The target is a DUF1905 domain-containing protein.

Target sequence: MKVKNLSFKAKVWLWPGESASWHFTSVPKEESVKLREKYKGLHRGWNSIKVQAKVGKTVWETSIFFDSKSAQYMLPLKASVRKAEGIFHGDPIQVKLKIL

Starting minibinder sequence: MWKVILSPADDESRDDILDFVKDGSTVIVEDGKVTITVVSKRTAEMFKDFLSDIFPGVEIVIEQ

Modelled complex:
């Protein structure tokens, strides 16, 4: 089975901080480990997985990226999604991912 | 002005980088490279360190 659906709730976090910032949410560690094991070894240089993401009513295609320090995949939350769904850093959000 | 220049190996990798960086920074794409422009060297160094962890096989160079 090459298609996988994930659903999780996680907080929105901000990097690198106050003056310049990207918004992310992280796939829970247990799910991230499972994804890592299933999809490892295909891309040289980094580990990304293409997904269709859904938060609230907004659906978009993007990638999730593995962060080795946390051992979690991170989902970037672009500005258009945050505006459409009223998302701010620190918010818990419900995320659905479909692996493409 | 300081530039953080990422050199991805292919178009798919370049597009992944763009999805990651586009909404939080000023970005241009030329010759398959993704360039982020920031106002200070400190910010450029922070971006390089973070992006190197996220994209470990991509060459990242700071200029100017």
């Amino acid at each position: 089975m090459k298609v996988k659906n994930l659903s999780f709730k996680a907080k929105v976090w901000l990097w690198p901080g106050e003056s310049a910032s990207w918004h992310f949410t992280s796939v829970p560690k247990e799910e991230s480990v499972k994804l890592r094991e299933k999809y490892k070894g295909l891309h040289r240089g980094w580990n990304s997985i293409k997904v269709q993401a859904k938060v609230g009513k907004t659906v978009w295609e993007t990638s999730i990226f593995f962060d080795s320090k946390s051992a979690q995949y991170m989902l970037p939350l672009k500005a258009s999604v945050r505006k459409a769904e009223g998302i701010f850093h620190g918010d818990p959000i419900q995320v659905k991912l479909k692996i493409l | 002005m300081w530039k953080v220049i990422l050199s991805p190996a292919d178009d798919e990798s370049r597009d992944d980088i763009l999805d990651f960086v586009k909404d939080g920074s000023t970005v241009i794409v030329e010759d398959g490279k993704v360039t982020i422009t920031v106002v200070s060297k400190r910010t450029a160094e922070m971006f390089k360190d973070f992006l190197s962890d996220i994209f470990p096989g991509v060459e990242i160079v700071i200029e100017q």

All structures and binding outcomes described here are computed predictions, not measurements.

## Mutant 1: p.Asp16Arg

Binder Asp16, in helix 1, contacts target Trp46 and Phe65, hydrogen-bonds to Ser48 and forms a salt bridge with Lys50. The binder bearing p.Asp16Arg is predicted to hold the target about as well as the reference (the best design so far, here the starting sequence), which is therefore retained. Arginine keeps only the Trp46 contact. New contacts elsewhere, from binder Val39 and Met46 to target Ser19 and Trp15 respectively, may offset the losses.

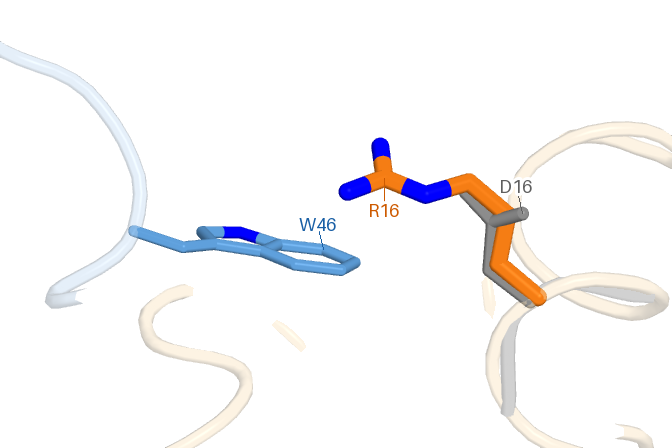
The p.Asp16Arg site near target Trp46, with the old binder overlaid on the new pose, the old side chain gray, the new one orange and the target blue. Throughout, dashed lines are the polar contacts of just the one model drawn; the discussion ignores those that don't recur across predictions.

## Mutant 2: p.Asp23Tyr

Binder loop residue Asp23 rests against target Lys78 and Ala79 and hydrogen-bonds to the Ala79 backbone. For p.Asp23Tyr, the predicted change in binding is negligible, and the reference stands. Tyrosine hydrogen-bonds to target Thr62 and contacts Pro76 and Lys78, apparently an even exchange.

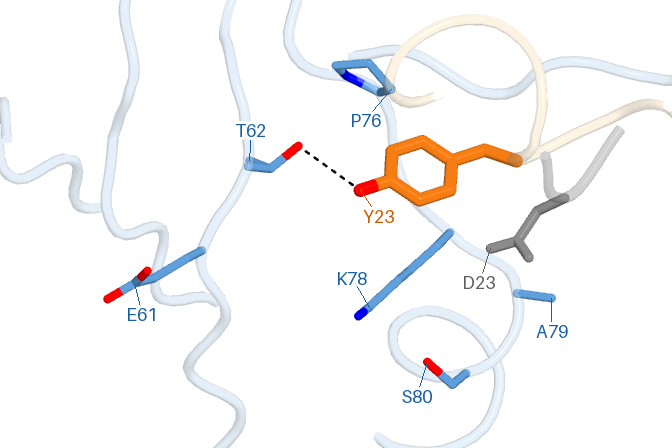
The p.Asp23Tyr site with target Thr62, Pro76, Lys78 and Ala79.

## Mutant 3: p.Ile54Phe

Ile54, in binder helix 2, contacts target Phe65, Asp67 and Met74. Placed in the reference, p.Ile54Phe seems inconsequential for predicted binding and is not kept. The ring meets target Phe65 and Pro76, suggesting that either hydrophobic side chain can cover Phe65 adequately.

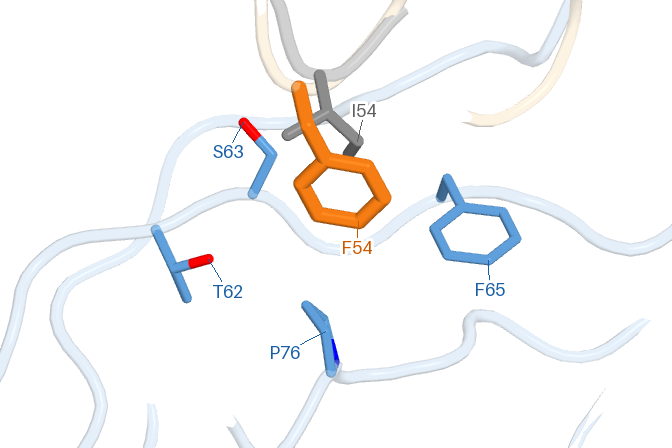
The p.Ile54Phe site with target Phe65 and Pro76, the old binder overlaid on the new pose.

## Mutant 4: p.Asp53Tyr

Asp53, in binder helix 2, hydrogen-bonds to target Ser68 and lies near the like charge of Asp67. The p.Asp53Tyr mutant is predicted to preserve affinity, leaving the reference unchanged. Tyrosine only grazes target Phe66, Asp67 and Ser68. Relief of charge repulsion may balance the lost hydrogen bond in this background.

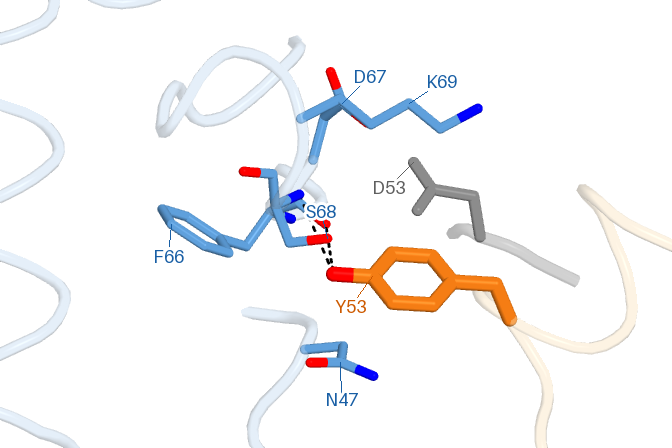
The p.Asp53Tyr site with target Phe66, Asp67 and Ser68.

## Mutant 5: p.Gly57Asp

Binder loop residue Gly57 makes marginal contact with target Trp46. Compared with the reference, p.Gly57Asp produces equivalent modelled binding and is not adopted. Aspartate finds no stable partner on the target, which probably explains why the added charge matters little.

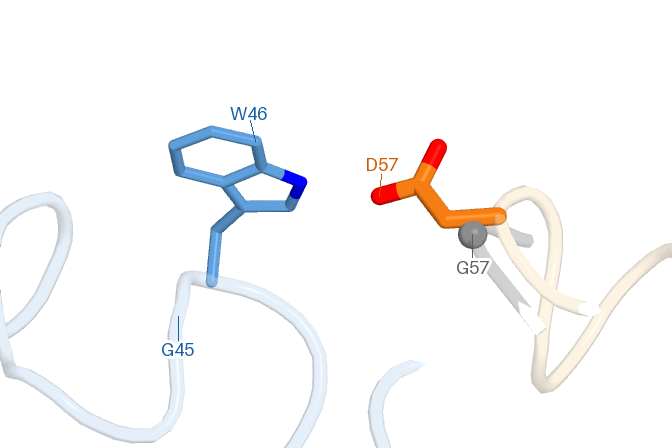
The p.Gly57Asp site with target Gly45 and Trp46.

## Mutant 6: p.Ser13Thr

Ser13, in binder helix 1, lies against target Trp46. In the p.Ser13Thr mutant, predicted recognition of the target is better, and this design becomes the reference. Threonine touches the same tryptophan. Its extra methyl group may improve the fit, but the contacts alone do not explain the gain.

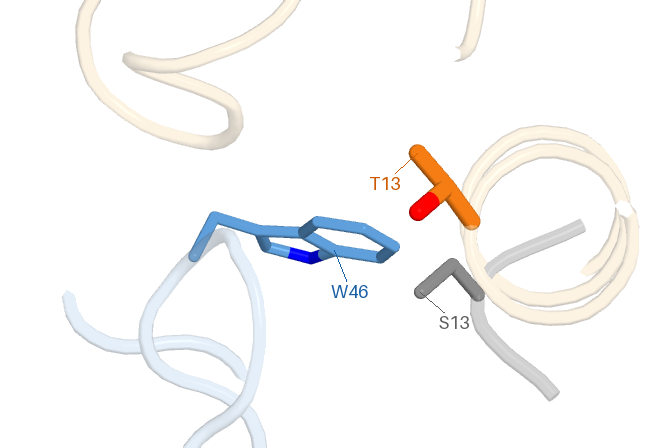
The p.Ser13Thr site with target Trp46.

## Mutant 7: p.Asp19Ile

Asp19, in binder helix 1, only brushes target Thr62 and Pro76. The binder bearing p.Asp19Ile is predicted to hold the target better than the reference, and the substitution is carried forward. Isoleucine packs against target Phe65, although binder Asp49 and Asp53 lose contact with target Lys69. A nonpolar side chain probably suits this aromatic surface better than a carboxylate, which is costly to remove from water.

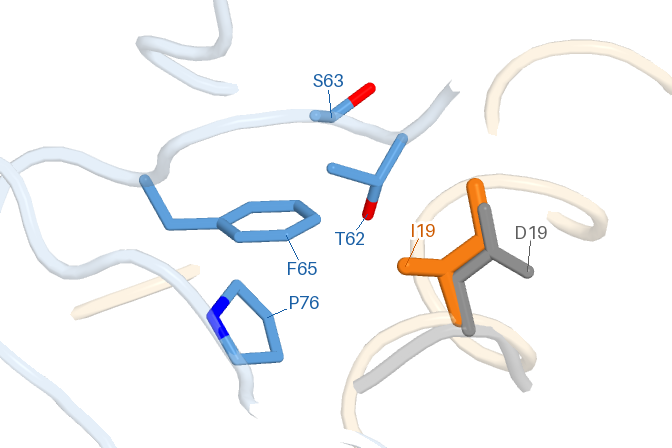
The p.Asp19Ile site with target Thr62, Phe65 and Pro76.

## Mutant 8: p.Phe20Ile

Phe20, in binder helix 1, sits against target Trp22, Phe24, Phe65 and Met74. For p.Phe20Ile, the computed change is an increase in binding, and the mutant becomes the reference. Isoleucine keeps the aromatic partners but gives up Met74. Binder Ile19 now also reaches target Thr62 and Pro76, while some contacts elsewhere are lost. The smaller side chain may let its neighbors settle more closely onto the target.

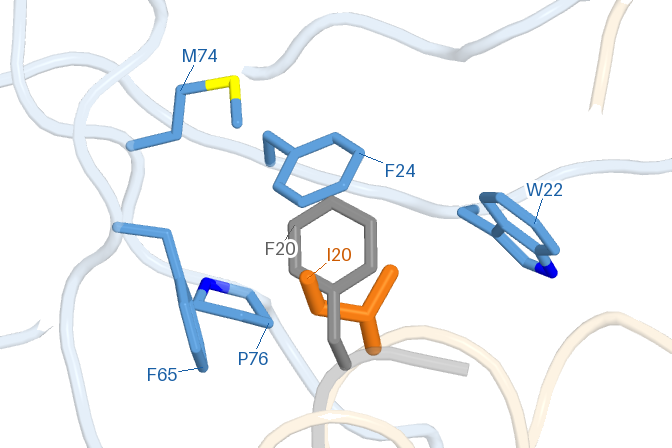
The p.Phe20Ile site with target Trp22, Phe24, Phe65 and Met74.

## Mutant 9: p.Ile19Leu

Ile19, in binder helix 1, contacts target Thr62, Phe65 and Pro76. In this background, p.Ile19Leu appears to make little difference to predicted binding, so isoleucine stays. Leucine trades target Pro76 for Ser63 and retains the other partners. Together with the preference for isoleucine over aspartate, this suggests that hydrophobicity matters more here than branching.

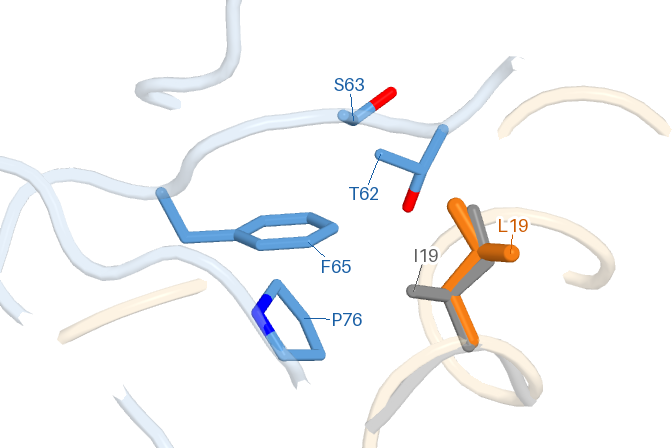
The p.Ile19Leu site with target Thr62, Ser63, Phe65 and Pro76.

## Mutant 10: p.Glu12Gln

Glu12, in binder helix 1, lies along target Lys50 and forms a salt bridge with it. The prediction classes p.Glu12Gln as affinity-preserving, and the reference is retained. Glutamine loses the salt bridge and scarcely reaches the lysine. The ion pair thus seems to contribute little, as is common where water competes for charged groups.

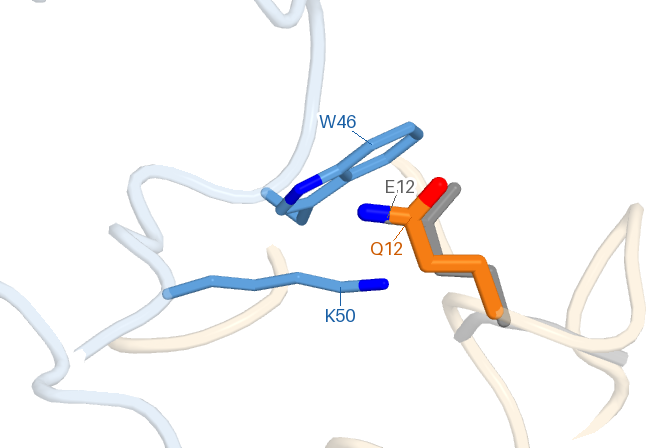
The p.Glu12Gln site with target Trp46 and Lys50.

## Mutant 11: p.Asp16Ile

In the current reference, Asp16 of binder helix 1 hydrogen-bonds to target Ser48 and Ser63 and contacts Phe65. By comparison, p.Asp16Ile produces far looser predicted binding and is not kept. Isoleucine touches target Trp46 and Phe65, but its side chain cannot bond to the serines. The pose shifts, and binder Glu12 separates from target Lys50. Loss of polar anchoring is a plausible cause, although the tolerance of arginine in the starting design suggests that the cost depends on the background or the replacement.

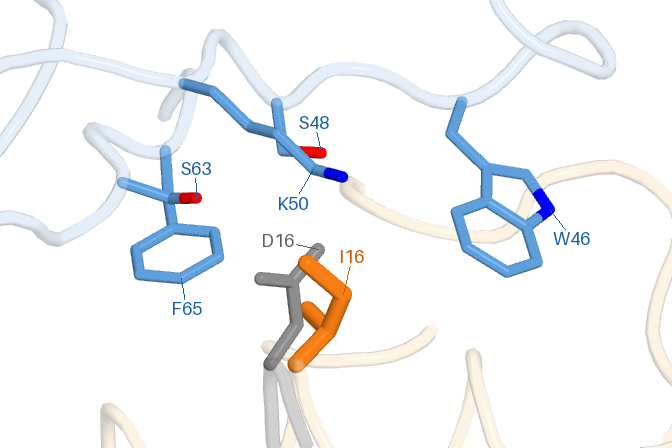
The p.Asp16Ile site with target Trp46, Ser48, Ser63 and Phe65.

## Mutant 12: p.Thr43Glu

Thr43, in binder helix 2, makes only glancing contact with target Ser19. With p.Thr43Glu, modelled recognition of the target improves, and the mutant becomes the reference. Glutamate lies against target Glu18 and Ser19, hydrogen-bonding to their backbone and to the serine side chain. Its greater reach probably lets it secure a loop that threonine hardly engages.

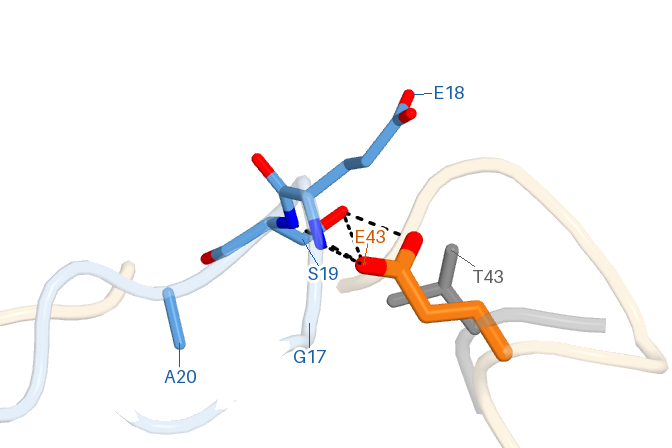
The p.Thr43Glu site with target Gly17, Glu18, Ser19 and Ala20.

## Mutant 13: p.Asp53Leu

Asp53 of binder helix 2 still hydrogen-bonds to target Ser68 beside Asp67. The binder bearing p.Asp53Leu is predicted to hold the target far less well than the reference, which stands. Leucine contacts target Trp15 instead, and binder Ile20, Val21 and Gly24 lose their respective contacts with target Phe24, Trp22 and Ser21. Because tyrosine gives up the Ser68 bond without penalty in the starting design, these wider losses may contribute to the drop.

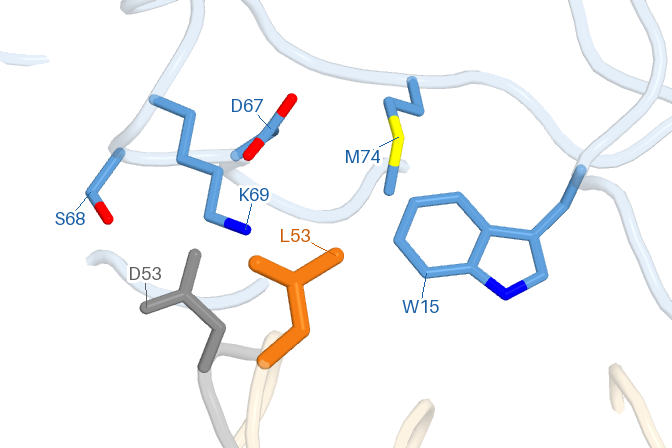
The p.Asp53Leu site with target Trp15, Asp67 and Ser68.

## Mutant 14: p.Asp53Arg

The p.Asp53Arg substitution reverses the charge at the same binder position, where aspartate bonds to target Ser68 near Asp67. The predicted change is a decrease in binding, so aspartate stays. Arginine forms a salt bridge with target Asp67, but loses the Ser68 bond and presses against the positive Lys69. The new ion pair apparently fails to repay those costs and the lost backbone bond between binder Gly24 and target Ser21.

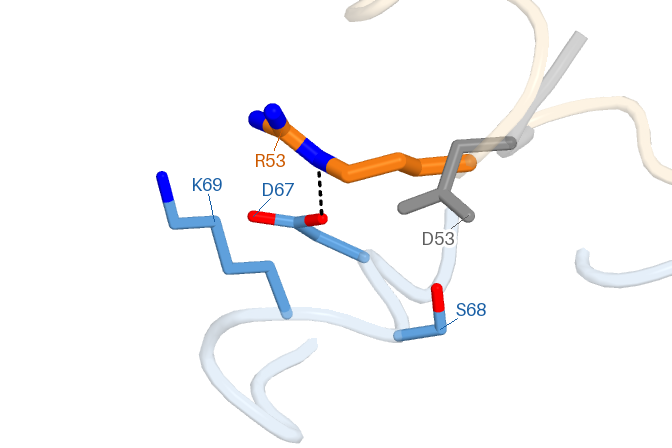
The p.Asp53Arg site with target Asp67, Ser68 and Lys69.

## Mutant 15: p.Asp16Asn

Asp16 of binder helix 1 bridges target Ser48 and Ser63 while touching Phe65. Introduced into the reference, p.Asp16Asn appears unfavorable to predicted binding and is not adopted. Asparagine keeps the Ser63 bond and Phe65 contact but loses Ser48. Since the side chains are similar in size, this pose probably prefers a carboxylate that accepts hydrogen bonds from both serines, an arrangement absent from the starting design in which arginine is tolerated.

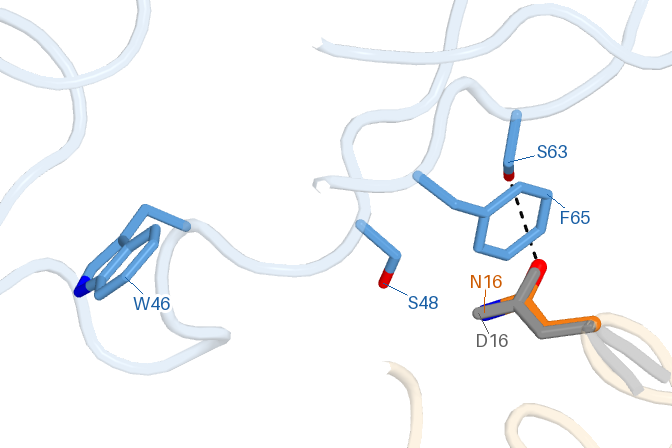
The p.Asp16Asn site with target Ser48, Ser63 and Phe65.

## Mutant 16: p.Asp53Asn

In binder helix 2, p.Asp53Asn neutralizes the residue that bonds to target Ser68 near Asp67. The mutant is classed as lowering predicted affinity, and the reference is unchanged. Asparagine still bonds to Ser68, but through its backbone. Removing the like charge is evidently insufficient. Aspartate's side-chain bond may matter in this background, although it is dispensable in the earlier tyrosine mutant.

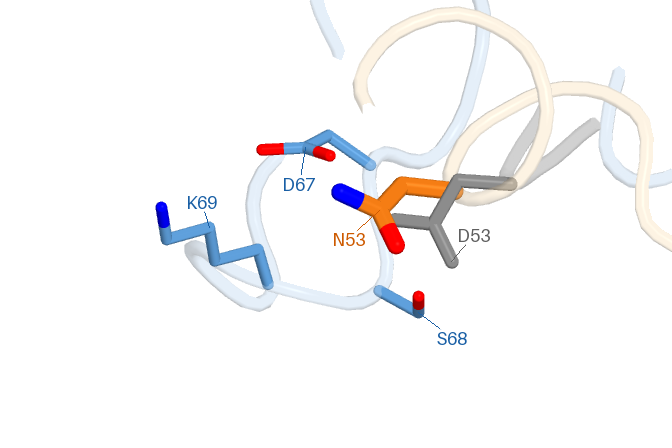
The p.Asp53Asn site with target Asp67, Ser68 and Lys69.

## Mutant 17: p.Phe47Val

Phe47, in binder helix 2, contacts target Trp15, Ser19, Ala20 and Trp22. Relative to the reference, p.Phe47Val produces tighter predicted binding and is carried forward. Valine retains only the tryptophan contacts, and binder Ile20 loses target Trp22. However, binder Val39 now meets target Glu18 and Ser19, and binder Ser40 hydrogen-bonds to that glutamate. Removing the bulky ring may allow the binder and target loops to approach each other.

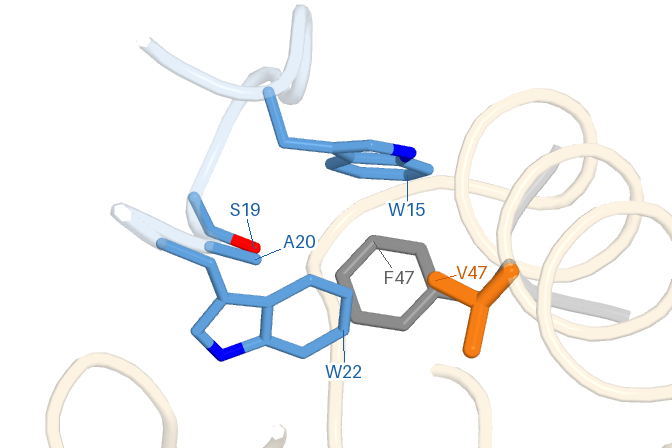
The p.Phe47Val site with target Trp15, Ser19, Ala20 and Trp22.

## Mutant 18: p.Gly57Leu

Binder loop residue Gly57 has no persistent target contact in the reference. In the p.Gly57Leu mutant, predicted recognition is essentially unchanged, and glycine stays. Leucine also fails to engage the target. As with aspartate, the position appears to lie outside the working interface.

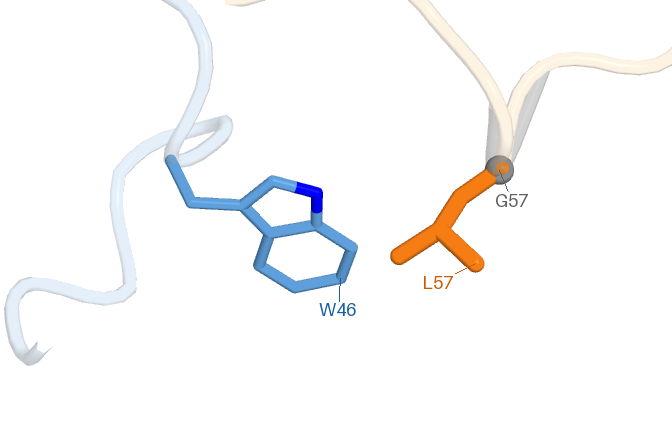
The p.Gly57Leu site with target Trp46.

## Overall best design and target preferences

The best design of the series combines p.Ser13Thr, p.Asp19Ile, p.Phe20Ile, p.Thr43Glu and p.Phe47Val. It ranks far above the start in predicted binding, and its interface is modelled with confidence.

Final sequence: MWKVILSPADDETRDDILIIVKDGSTVIVEDGKVTITVVSKREAEMVKDFLSDIFPGVEIVIEQ

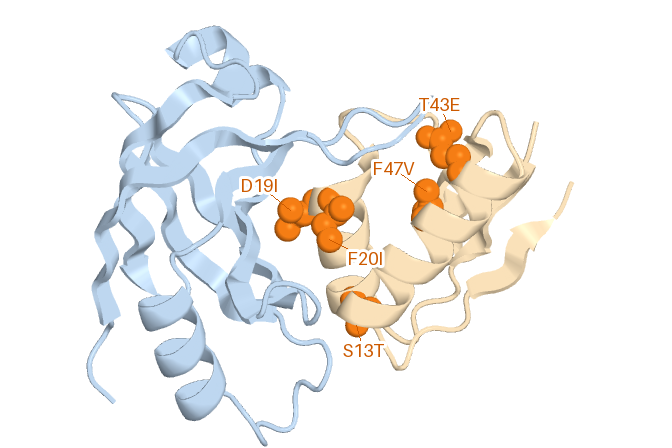
The whole final complex, with the target pale blue, the binder pale orange and the side chains that differ from the start as orange spheres.

The predictions favor a hydrophobic center built largely from moderately sized aliphatic side chains. Binder position 19 suits isoleucine or leucine against target Phe65, position 20 suits isoleucine against target Phe24 and Phe65, and position 47 suits valine against target Trp15 and Trp22. Binder Val21, Met46, Phe50, Ile54 and Phe55 complete this surface, although of these only position 54 is varied, and it also accepts phenylalanine. Threonine is preferred to serine at binder position 13, for reasons the contacts leave open.

Around this center, the predictions favor carboxylates placed to accept hydrogen bonds: binder Asp16 with target Ser48 and Ser63, binder Glu43 with the target loop from Glu18 to Ala20, and binder Asp53 with target Ser68. The latter two are favored despite nearby acidic target residues, so a neighboring like charge is not sufficient reason to replace a residue. Binder positions 12, 23 and 57 tolerate the substitutions tried, without predicted gain.

The predictions disfavor aspartate at binder position 19 and the bulk of phenylalanine at 20 and 47. In the higher-ranked backgrounds they also disfavor replacing binder Asp16 or Asp53, where even asparagine lowers predicted binding and the aliphatic replacements lower it greatly.